# Antibody variants against a Bacteroidota bAvd family protein

The target is a diversity-generating retroelement protein of the bAvd family, from Bacteroidota.

Target sequence: MRNFRAWDIYTDGMEFVKDIYLLTKELPKEEIYGLSSQIRRAVISIVNNMAEGAAKSSSKDFNRFLEMSLGSAFEVETLLKIIQDLDYGDTETIRQLIEKVKSLERRINAFIQKIKKEDINV

Starting antibody Fv, with each chain numbered sequentially: VH: QVQLVQSGAEVKKPGASVKVSCKAFGYTFTSYFIHWVRQAPGQGLEWVGWIFPGKGSTRYAQKFQGRVTMTRDTSISTAYMELSRLRSDDTAVYYCARGPLDLIFGLDSWGQGTMVTVSS VL: DIQMTQSPSSVSASVGDRVTIACQASQYVLKFLNWYQQRPGKAPQLLIYQADDLHSGVPSRFSGSGSGTDFTLTINSLQPEDFATYYCQQLIQAPHTFGGGTKLEIK

Structure prediction before any mutation:
């Protein structure tokens, strides 16, 4: 059984969800059902896919969920860049969040690549 | 080419603080984690924490939470570890080490170590 | 926290011998397990990352194996420069704990 709850990738992901929720409280109220709703859904999916993948019996299935987590991270990055281009929120805060999601993307990808290498060697 | 150079040895009394520096050379400082690892005389390695210099974000081992502060100055490519309320069992060599952003490739470059001696 | 247990704590061996060092994690770490060599008075040096990948410049007589919780470092045909202390470390979660070390001494 995978003890994913304390893994850096999961705990840092959970903190990032909080960071995105705090950002969305500073967006214009007309975005409640627009950008705020979209980015909240996407960021939750980062960690939800990690958790669901951790329950899978095979490494191949785990990896498929990690790929979905990575896709959700790309979605969050794209939404943050849209928020940045619209001049919403604090410029430095948005820049830091973009760097944080890129760090998560690289780390999720490292898990994916190591699991693929393990499958090849088995 | 990649090199981490640490500040010199320190002798401190119990209750004092110490701040160790780690200057990075030969790579993009903001693109790698800096880990801090200590080794008491005759003992094994103990992970203290890391800092990501790009954002200044940190993670500490629970036993040091509340006593350790890791910072950096990106303009001079230098990381710092400050340990407060020192006690005799904090006597150790303190290492900084570089870890790639992909986390799982290991600590591939280490500083020379800084001896911190805490004695009455 | 993940505890890392190394065995043996020390071993005496001769040049040319084959030595095997074990590392056990208290929780599943996949292959996110590194090995370090520390010569007396020196900083540790990375030997093996991701359980079985040799770091650049490490001689082929070193090898790593294992996955999950049980890992092994093997040194084939021991050389004089290999007498050192060896540490494992997991990197899957903070704190990124080390094993207690295995001291390899000349018999």
């Amino acid at each position: 059984m995978r003890n994913f709850r304390a893994w850096d990738i999961y705990t840092d992901g959970m903190e990032f969800v909080k960071d995105i929720y705090l950002l969305t409280k500073e967006l214009p109220k007309e975005e409640i059902y627009g950008l705020s709703s979209q980015i909240r859904r996407a960021v939750i999916s980062i960690v939800n896919n990690m958790a669901e993948g951790a329950a899978k019996s095979s490494s191949k299935d785990f990896n498929r969920f990690l790929e979905m987590s990575l896709g959700s991270a790309f979605e969050v990055e794209t939404l943050l860049k849209i928020i940045q281009d619209l001049d919403y929120g604090d410029t430095e805060t948005i820049r830091q969040l973009i760097e944080k999601v890129k760090s998560l993307e690289r780390r999720i990808n490292a898990f994916i690549q190591k699991i693929k290498k393990e499958d090849i060697n088995v | 080419q990649v090199q981490l150079v640490q500040s010199g040895a320190e002798v401190k009394k119990p209750g004092a603080s110490v701040k160790v520096s780690c200057k990075a050379f030969g790579y993009t400082f903001t693109s790698y984690f800096i880990h801090w690892v200590r080794q008491a005389p005759g003992q094994g390695l103990e992970w203290v924490g890391w800092i990501f210099p790009g954002k200044g974000s940190t993670r500490y081992a629970q036993k040091f939470q509340g006593r350790v502060t890791m910072t950096r100055d990106t303009s001079i490519s230098t990381a710092y570890m400050e340990l407060s309320r020192l006690r005799s069992d904090d006597t150790a060599v303190y290492y900084c080490a570089r870890g790639p952003l992909d986390l799982i490739f290991g600590l591939d470059s280490w500083g020379q170590g800084t001896m911190v001696t805490v004695s009455s | 926290d993940i505890q890392m247990t190394q065995s043996p704590s020390s071993v005496s061996a001769s040049v040319g011998d084959r030595v095997t060092i074990a590392c056990q994690a208290s929780q599943y770490v996949l292959k996110f397990l590194n090995w370090y060599q520390q010569r007396p008075g020196k900083a540790p040096q990375l030997l093996i990352y991701q359980a079985d990948d040799l770091h650049s410049g490490v001689p082929s007589r070193f090898s790593g194996s294992g996955s999950g919780t049980d890992f092994t470092l093997t040194i084939n045909s021991l050389q004089p420069e290999d007498f050192a202390t060896y540490y494992c470390q997991q990197l899957i979660q903070a704190p990124h704990t080390f094993g207690g070390g295995t001291k390899l001494e000349i018999k």

Every structure and binding outcome here is a prediction from a modelled interface, not a measurement.

## The light-chain loops and CDR-H3

Q: Round 1 puts tyrosine in place of light-chain Lys31, in CDR-L1. What comes of trading a positive charge for an aromatic ring?

A: The variant ranks about the same as the starting design, which remains the running best. Neither can be placed reliably on the target, so there are no trustworthy contacts to compare.

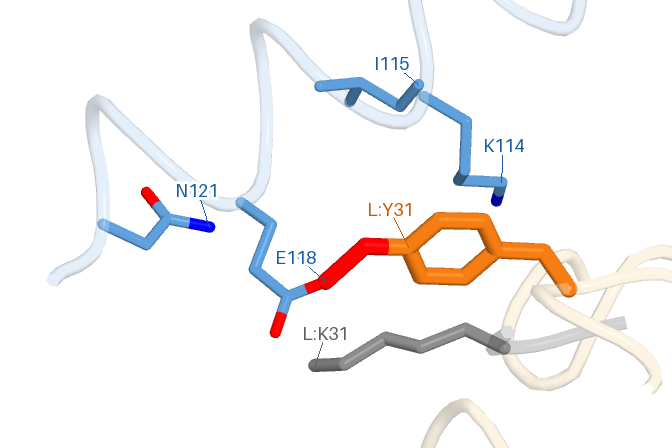
Tyrosine (orange) in place of light-chain Lys31 (gray), with target Lys114, Ile115, Glu118 and Asn121 in blue. Each close-up shows one of several predicted models, with close polar atoms joined by dashes; some don't hold up in repeat predictions, and the text doesn't count them.

Q: How does asparagine in place of light-chain Asp53, in CDR-L2, fare in round 2?

A: It underperforms in silico and is dropped. The mutation removes a negative charge while keeping nearly the same shape, but the binding geometry is uncertain before and after, leaving the cause open.

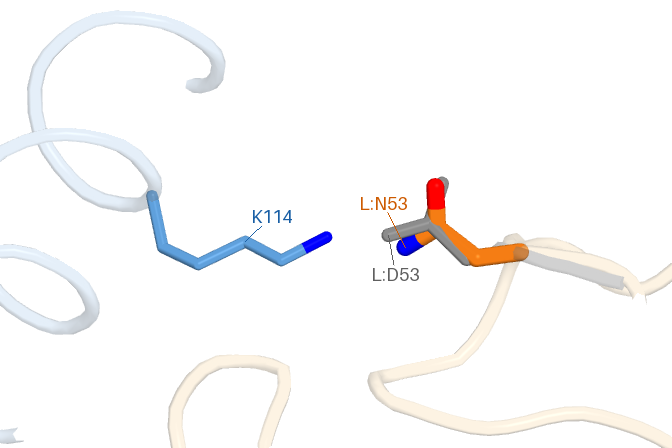
Asparagine in place of light-chain Asp53, with target Lys114 and the previous binder overlaid on the new pose.

Q: Round 3 tries tryptophan in place of heavy-chain Asp102, in CDR-H3. What happens?

A: Computed binding goes down, so Asp102 stays. A short acid becomes a bulky aromatic group, and without a dependable pose there is no telling whether size or charge matters.

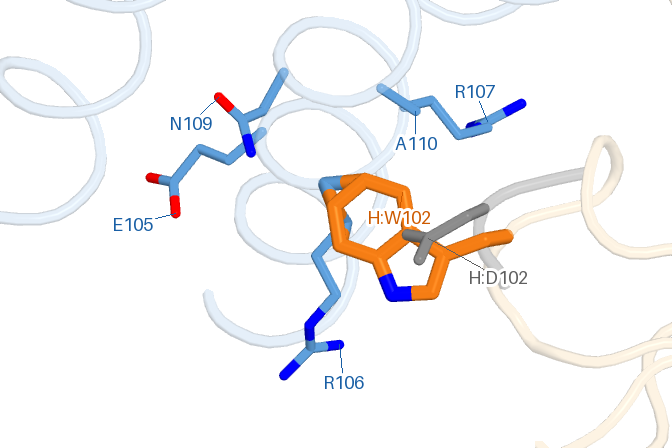
Tryptophan in place of heavy-chain Asp102, with target Arg106, Arg107, Asn109 and Ala110.

Q: What does leucine in place of light-chain Ile92, in CDR-L3, do in round 4?

A: The design ranks worse, and isoleucine is retained. These hydrophobic side chains differ only in where they branch, and the models are too uncertain to explain the preference.

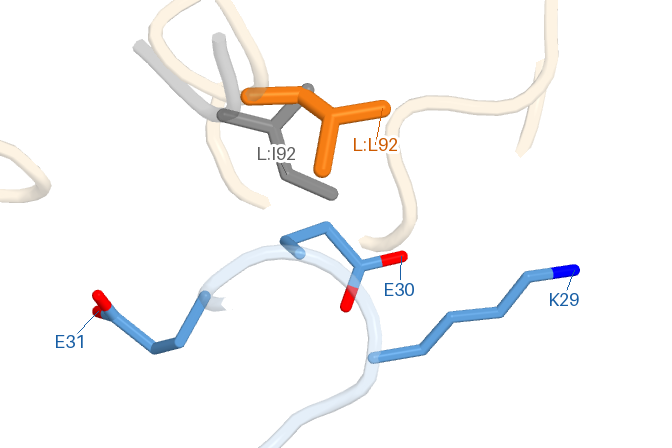
Leucine in place of light-chain Ile92, with target Lys29, Glu30 and Glu31 and the previous binder overlaid on the new pose.

Q: Round 5 returns to CDR-L1 with tryptophan in place of light-chain Lys31. How does it compare?

A: It is expected to be a weaker binder than the starting design, which is still the running best. Since tyrosine is tolerated here, the larger ring system may be the difficulty, though no reliable contacts support that inference.

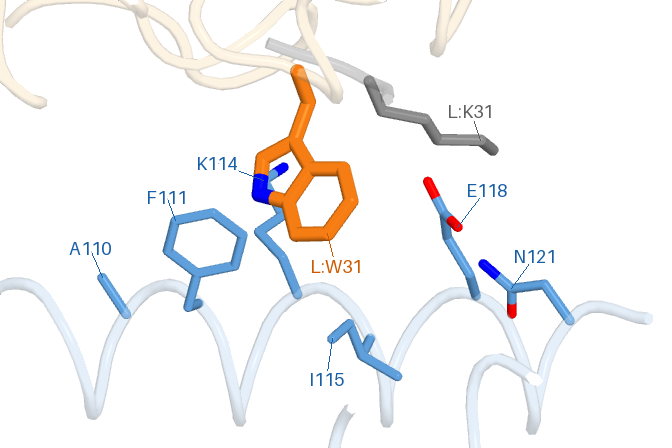
Tryptophan in place of light-chain Lys31, with target Phe111, Lys114, Ile115 and Glu118.

Q: Round 6 puts aspartate in place of heavy-chain Leu101, in CDR-H3. What is the effect?

A: This variant outperforms the start in silico and becomes the running best. The antibody now takes up a well-defined position, where heavy-chain Asp101 forms a salt bridge with target Arg106 and a backbone hydrogen bond with target Ser103. An acid plausibly suits this polar, positively charged patch of helix better than an oily leucine does.

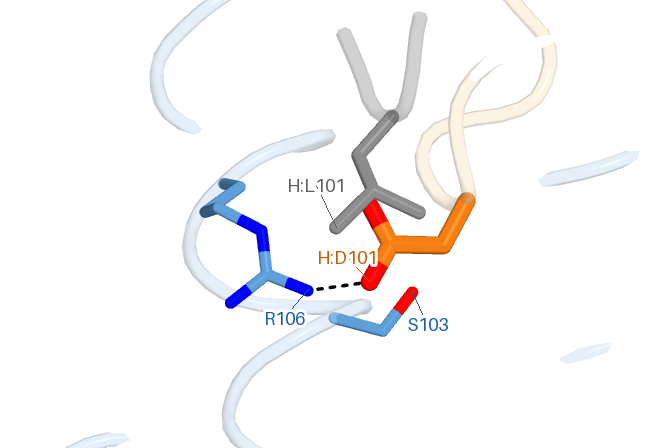
Aspartate in place of heavy-chain Leu101, with target Ser103 and Arg106.

## CDR-H2, CDR-L1 and the base of CDR-H3

Q: With Asp101 carried forward, round 7 tries alanine in place of heavy-chain Lys55, in CDR-H2. How does the design respond?

A: Computed binding goes up, and Ala55 joins the running best. The old lysine sits close to target Lys100, positive charge against positive charge. Alanine rests against that same residue, probably relieving the repulsion.

Other heavy-chain contacts shift too. Phe52 settles against target Glu99 and Ser103, Arg59 exchanges a salt bridge with target Asp8 for a hydrogen bond to target Thr11, and Asp101 loses its backbone hydrogen bond to target Ser103.

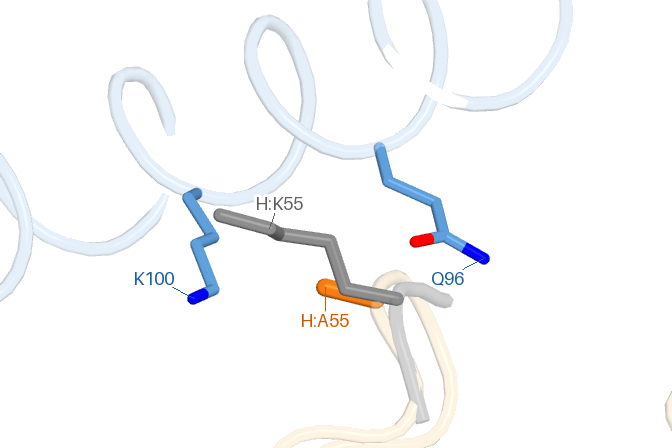
Alanine in place of heavy-chain Lys55, with target Gln96 and Lys100 and the previous binder overlaid on the new pose.

Q: In round 8, what follows from alanine in place of light-chain Lys31, in CDR-L1?

A: The ranking is essentially unchanged, and the running best keeps its lysine. Either side chain lies against target Lys114. Light-chain Asp52 gains a salt bridge with target Lys117 while light-chain Leu30 loses touch with target Trp7, and these changes may offset each other.

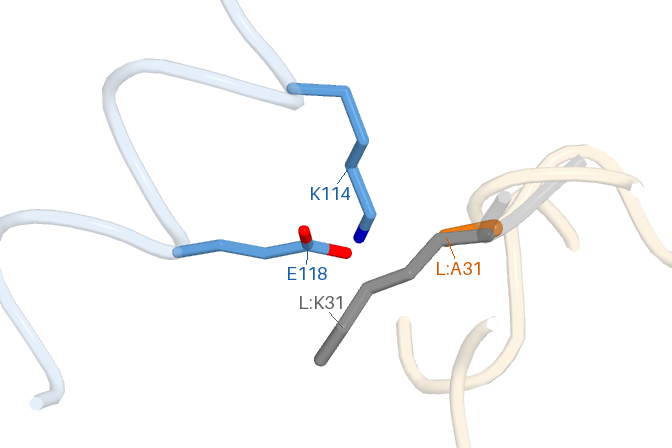
Alanine in place of light-chain Lys31, with target Lys114 and Glu118.

Q: Round 9 puts proline in place of heavy-chain Leu107, at the base of CDR-H3. Where does it rank?

A: It comes out about level with the running best and is not carried forward. Proline restricts the backbone, but neither residue makes a lasting contact with the target, which may be why the swap matters little.

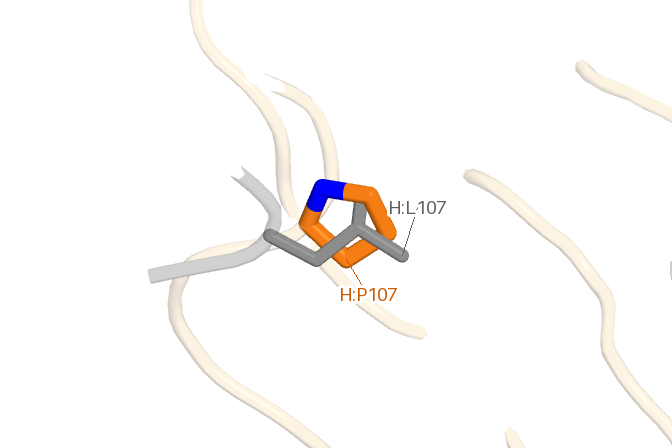
Proline in place of heavy-chain Leu107, with no target residue near enough to be drawn.

Q: What about glutamine in place of heavy-chain Ala55, in CDR-H2, in round 10?

A: The design ranks far worse, so alanine stays. Glutamine still touches target Lys100, but heavy-chain Phe52 comes away from target Glu99 and Ser103, and heavy-chain Arg59 loses its hydrogen bond to target Thr11. A new salt bridge between light-chain Asp52 and target Lys117 does not compensate.

Glutamine is neutral, so removing lysine's charge is apparently not enough. Both longer side chains lack neighbouring contacts seen with alanine, suggesting that a small residue lets this loop sit closely against the target.

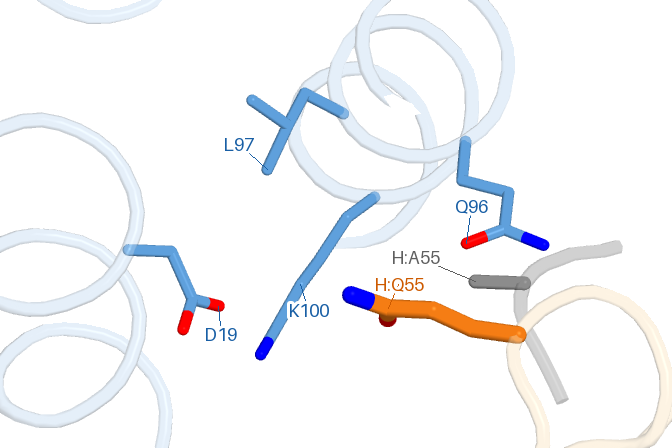
Glutamine in place of heavy-chain Ala55, with target Asp19, Gln96, Leu97 and Lys100.

Q: Round 11 tests tyrosine in place of light-chain Phe32, in CDR-L1. What does the added hydroxyl do?

A: Computed binding falls sharply, and the mutation is discarded. Phenylalanine lies against target Phe111 and Lys114, whereas tyrosine keeps only the Phe111 contact. The hydroxyl may crowd the site or be costly to bury against nonpolar atoms.

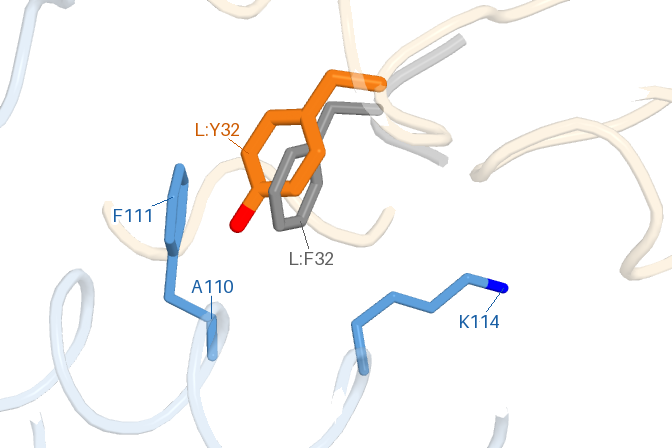
Tyrosine in place of light-chain Phe32, with target Ala110, Phe111 and Lys114.

Q: Round 12 makes the same exchange in CDR-H2, with tyrosine in place of heavy-chain Phe52. What is the result?

A: Computed binding holds about steady, and Phe52 remains in the running best. Both rings rest on target Glu99 and Ser103. This more polar setting seems to accommodate a hydroxyl without rewarding it, a reminder that whether a mutation is conservative depends on its surroundings.

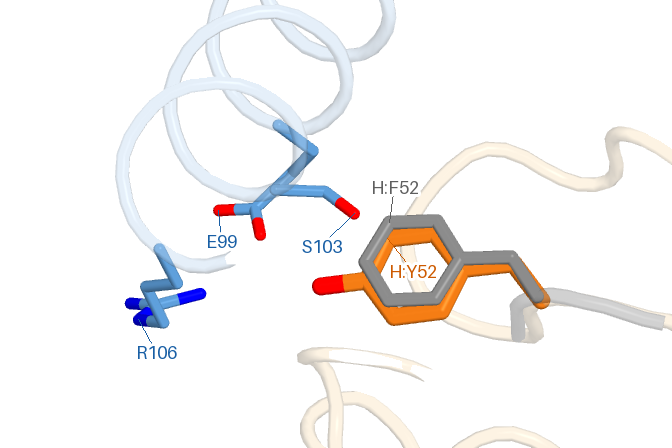
Tyrosine in place of heavy-chain Phe52, with target Glu99, Ser103 and Arg106.

## CDR-H1 and CDR-H3

Q: How does glutamate in place of heavy-chain Phe33, in CDR-H1, perform in round 13?

A: It is expected to be a much stronger binder and becomes the running best. Phenylalanine only grazes target Ser103 and Arg107, while glutamate forms a salt bridge with Arg107. Heavy-chain Asp102 also gains a hydrogen bond to target Asn109 and nestles against target Asn109 and Ala110.

The likely benefit is that an underused ring gives way to a charge partner for the arginine. Heavy-chain Glu33 does sit near the similarly charged target Asp12, but any repulsion appears to be outweighed.

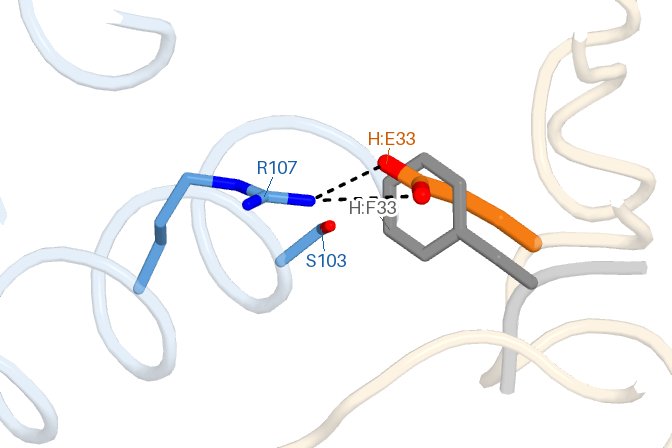
Glutamate in place of heavy-chain Phe33, with target Ser103 and Arg107.

Q: Round 14 puts arginine in place of heavy-chain Phe105, in CDR-H3. How does this compare with the running best?

A: It underperforms by a wide margin in silico, and Phe105 is kept. The ring lies against target Arg107 and Ala110, while the new arginine finds no stable partner on the target. Heavy-chain Asp102 also loses its hold on target Asn109.

Heavy-chain Ile104 now reaches target Ala110, and heavy-chain Glu33 is no longer close to target Asp12, but neither change rescues the design. Lost packing is a likely cause, perhaps compounded by bringing a positive charge toward target Arg107.

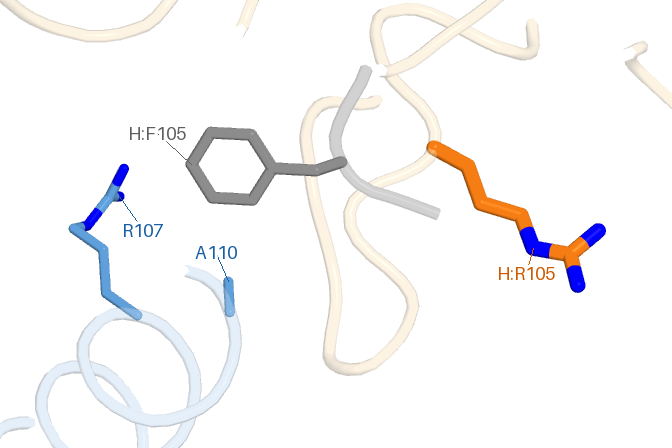
Arginine in place of heavy-chain Phe105, with target Arg107 and Ala110.

## The rings of CDR-L1 and CDR-H2

Q: In round 15, what happens with leucine in place of light-chain Phe32, in CDR-L1?

A: The variant ranks worse and is set aside. In the running best, phenylalanine spans target Ala110, Phe111 and Lys114, but leucine reaches only Phe111. Light-chain Leu30 parts from target Trp7, light-chain Lys31 loses its salt bridge with target Glu118, and heavy-chain Asp102 leaves target Ala110. Light-chain Ser67 does gain a hydrogen bond to target Glu118.

Taken with the tyrosine result, this suggests that the site prefers a broad, flat side chain with no polar tip.

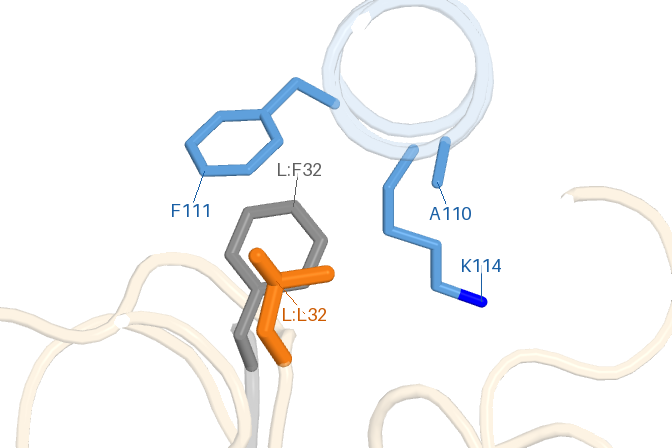
Leucine in place of light-chain Phe32, with target Ala110, Phe111 and Lys114.

Q: Round 16 tries alanine in place of heavy-chain Phe52, in CDR-H2. What does it do?

A: Computed binding drops steeply, so the running best stands. Phenylalanine covers target Glu99, Lys100 and Ser103, while alanine makes no persistent contact. Heavy-chain Ser31 also loses its backbone hydrogen bond to target Arg106, and heavy-chain Ala55 leaves target Gln96. Heavy-chain Leu103 meets target Arg107 and heavy-chain Glu33 moves clear of target Asp12, without making up the loss.

Because tyrosine is tolerated here and alanine is not, the ring's packing surface is probably what counts.

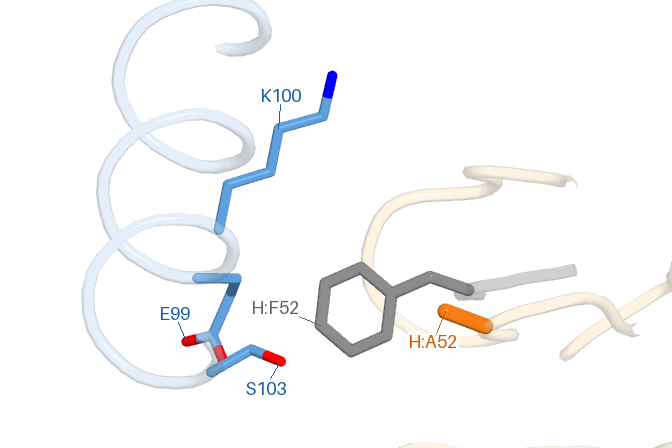
Alanine in place of heavy-chain Phe52, with target Glu99, Lys100 and Ser103.

## The whole interface

The best design overall comes from round 13. It carries aspartate in place of Leu101, alanine in place of Lys55 and glutamate in place of Phe33, all in the heavy chain. It ranks far better than the start, and its interface is predicted with confidence.

Final sequence: VH: QVQLVQSGAEVKKPGASVKVSCKAFGYTFTSYEIHWVRQAPGQGLEWVGWIFPGAGSTRYAQKFQGRVTMTRDTSISTAYMELSRLRSDDTAVYYCARGPDDLIFGLDSWGQGTMVTVSS VL: DIQMTQSPSSVSASVGDRVTIACQASQYVLKFLNWYQQRPGKAPQLLIYQADDLHSGVPSRFSGSGSGTDFTLTINSLQPEDFATYYCQQLIQAPHTFGGGTKLEIK

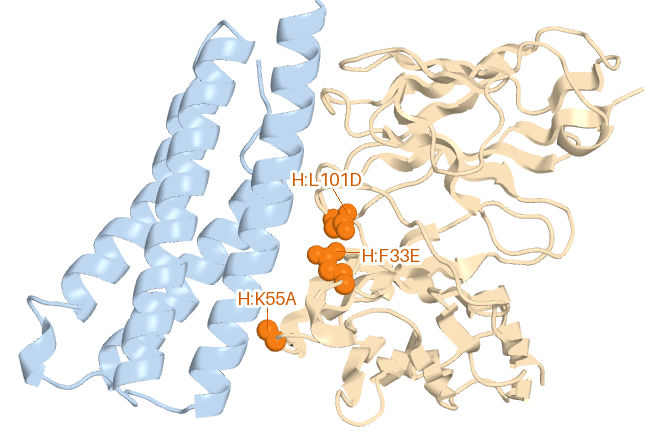
The final complex, with the target in pale blue, the binder in pale orange and the side chains that differ from the start as orange spheres.

## What this target wants from a binder

The predictions favor acidic side chains facing the target's basic helical surface. Heavy-chain Glu33 pairs with target Arg107, and light-chain Asp53 with target Lys114 and Lys117. Heavy-chain Asp102 lies against target Arg106 and hydrogen-bonds to target Asn109. Aspartate is also preferred to leucine at heavy-chain position 101, although its early salt bridge is not among the final contacts.

They also favor aromatic rings along that surface: phenylalanine or tyrosine at heavy-chain position 52 over target Glu99 and Ser103, phenylalanine at heavy-chain position 105 over target Arg107 and Ala110, and phenylalanine at light-chain position 32 against target Phe111 and Lys114. Small alanine does best among the residues tried at heavy-chain position 55, beside target Lys100. Light-chain Ile92, preferred to leucine, meets target Trp7 and Phe111 in the final model.

The predictions argue against long side chains at heavy-chain position 55, arginine at heavy-chain position 105, and giving up the acids at heavy-chain position 102 or light-chain position 53. They likewise disfavor removing the well-packed rings or adding a hydroxyl to light-chain Phe32.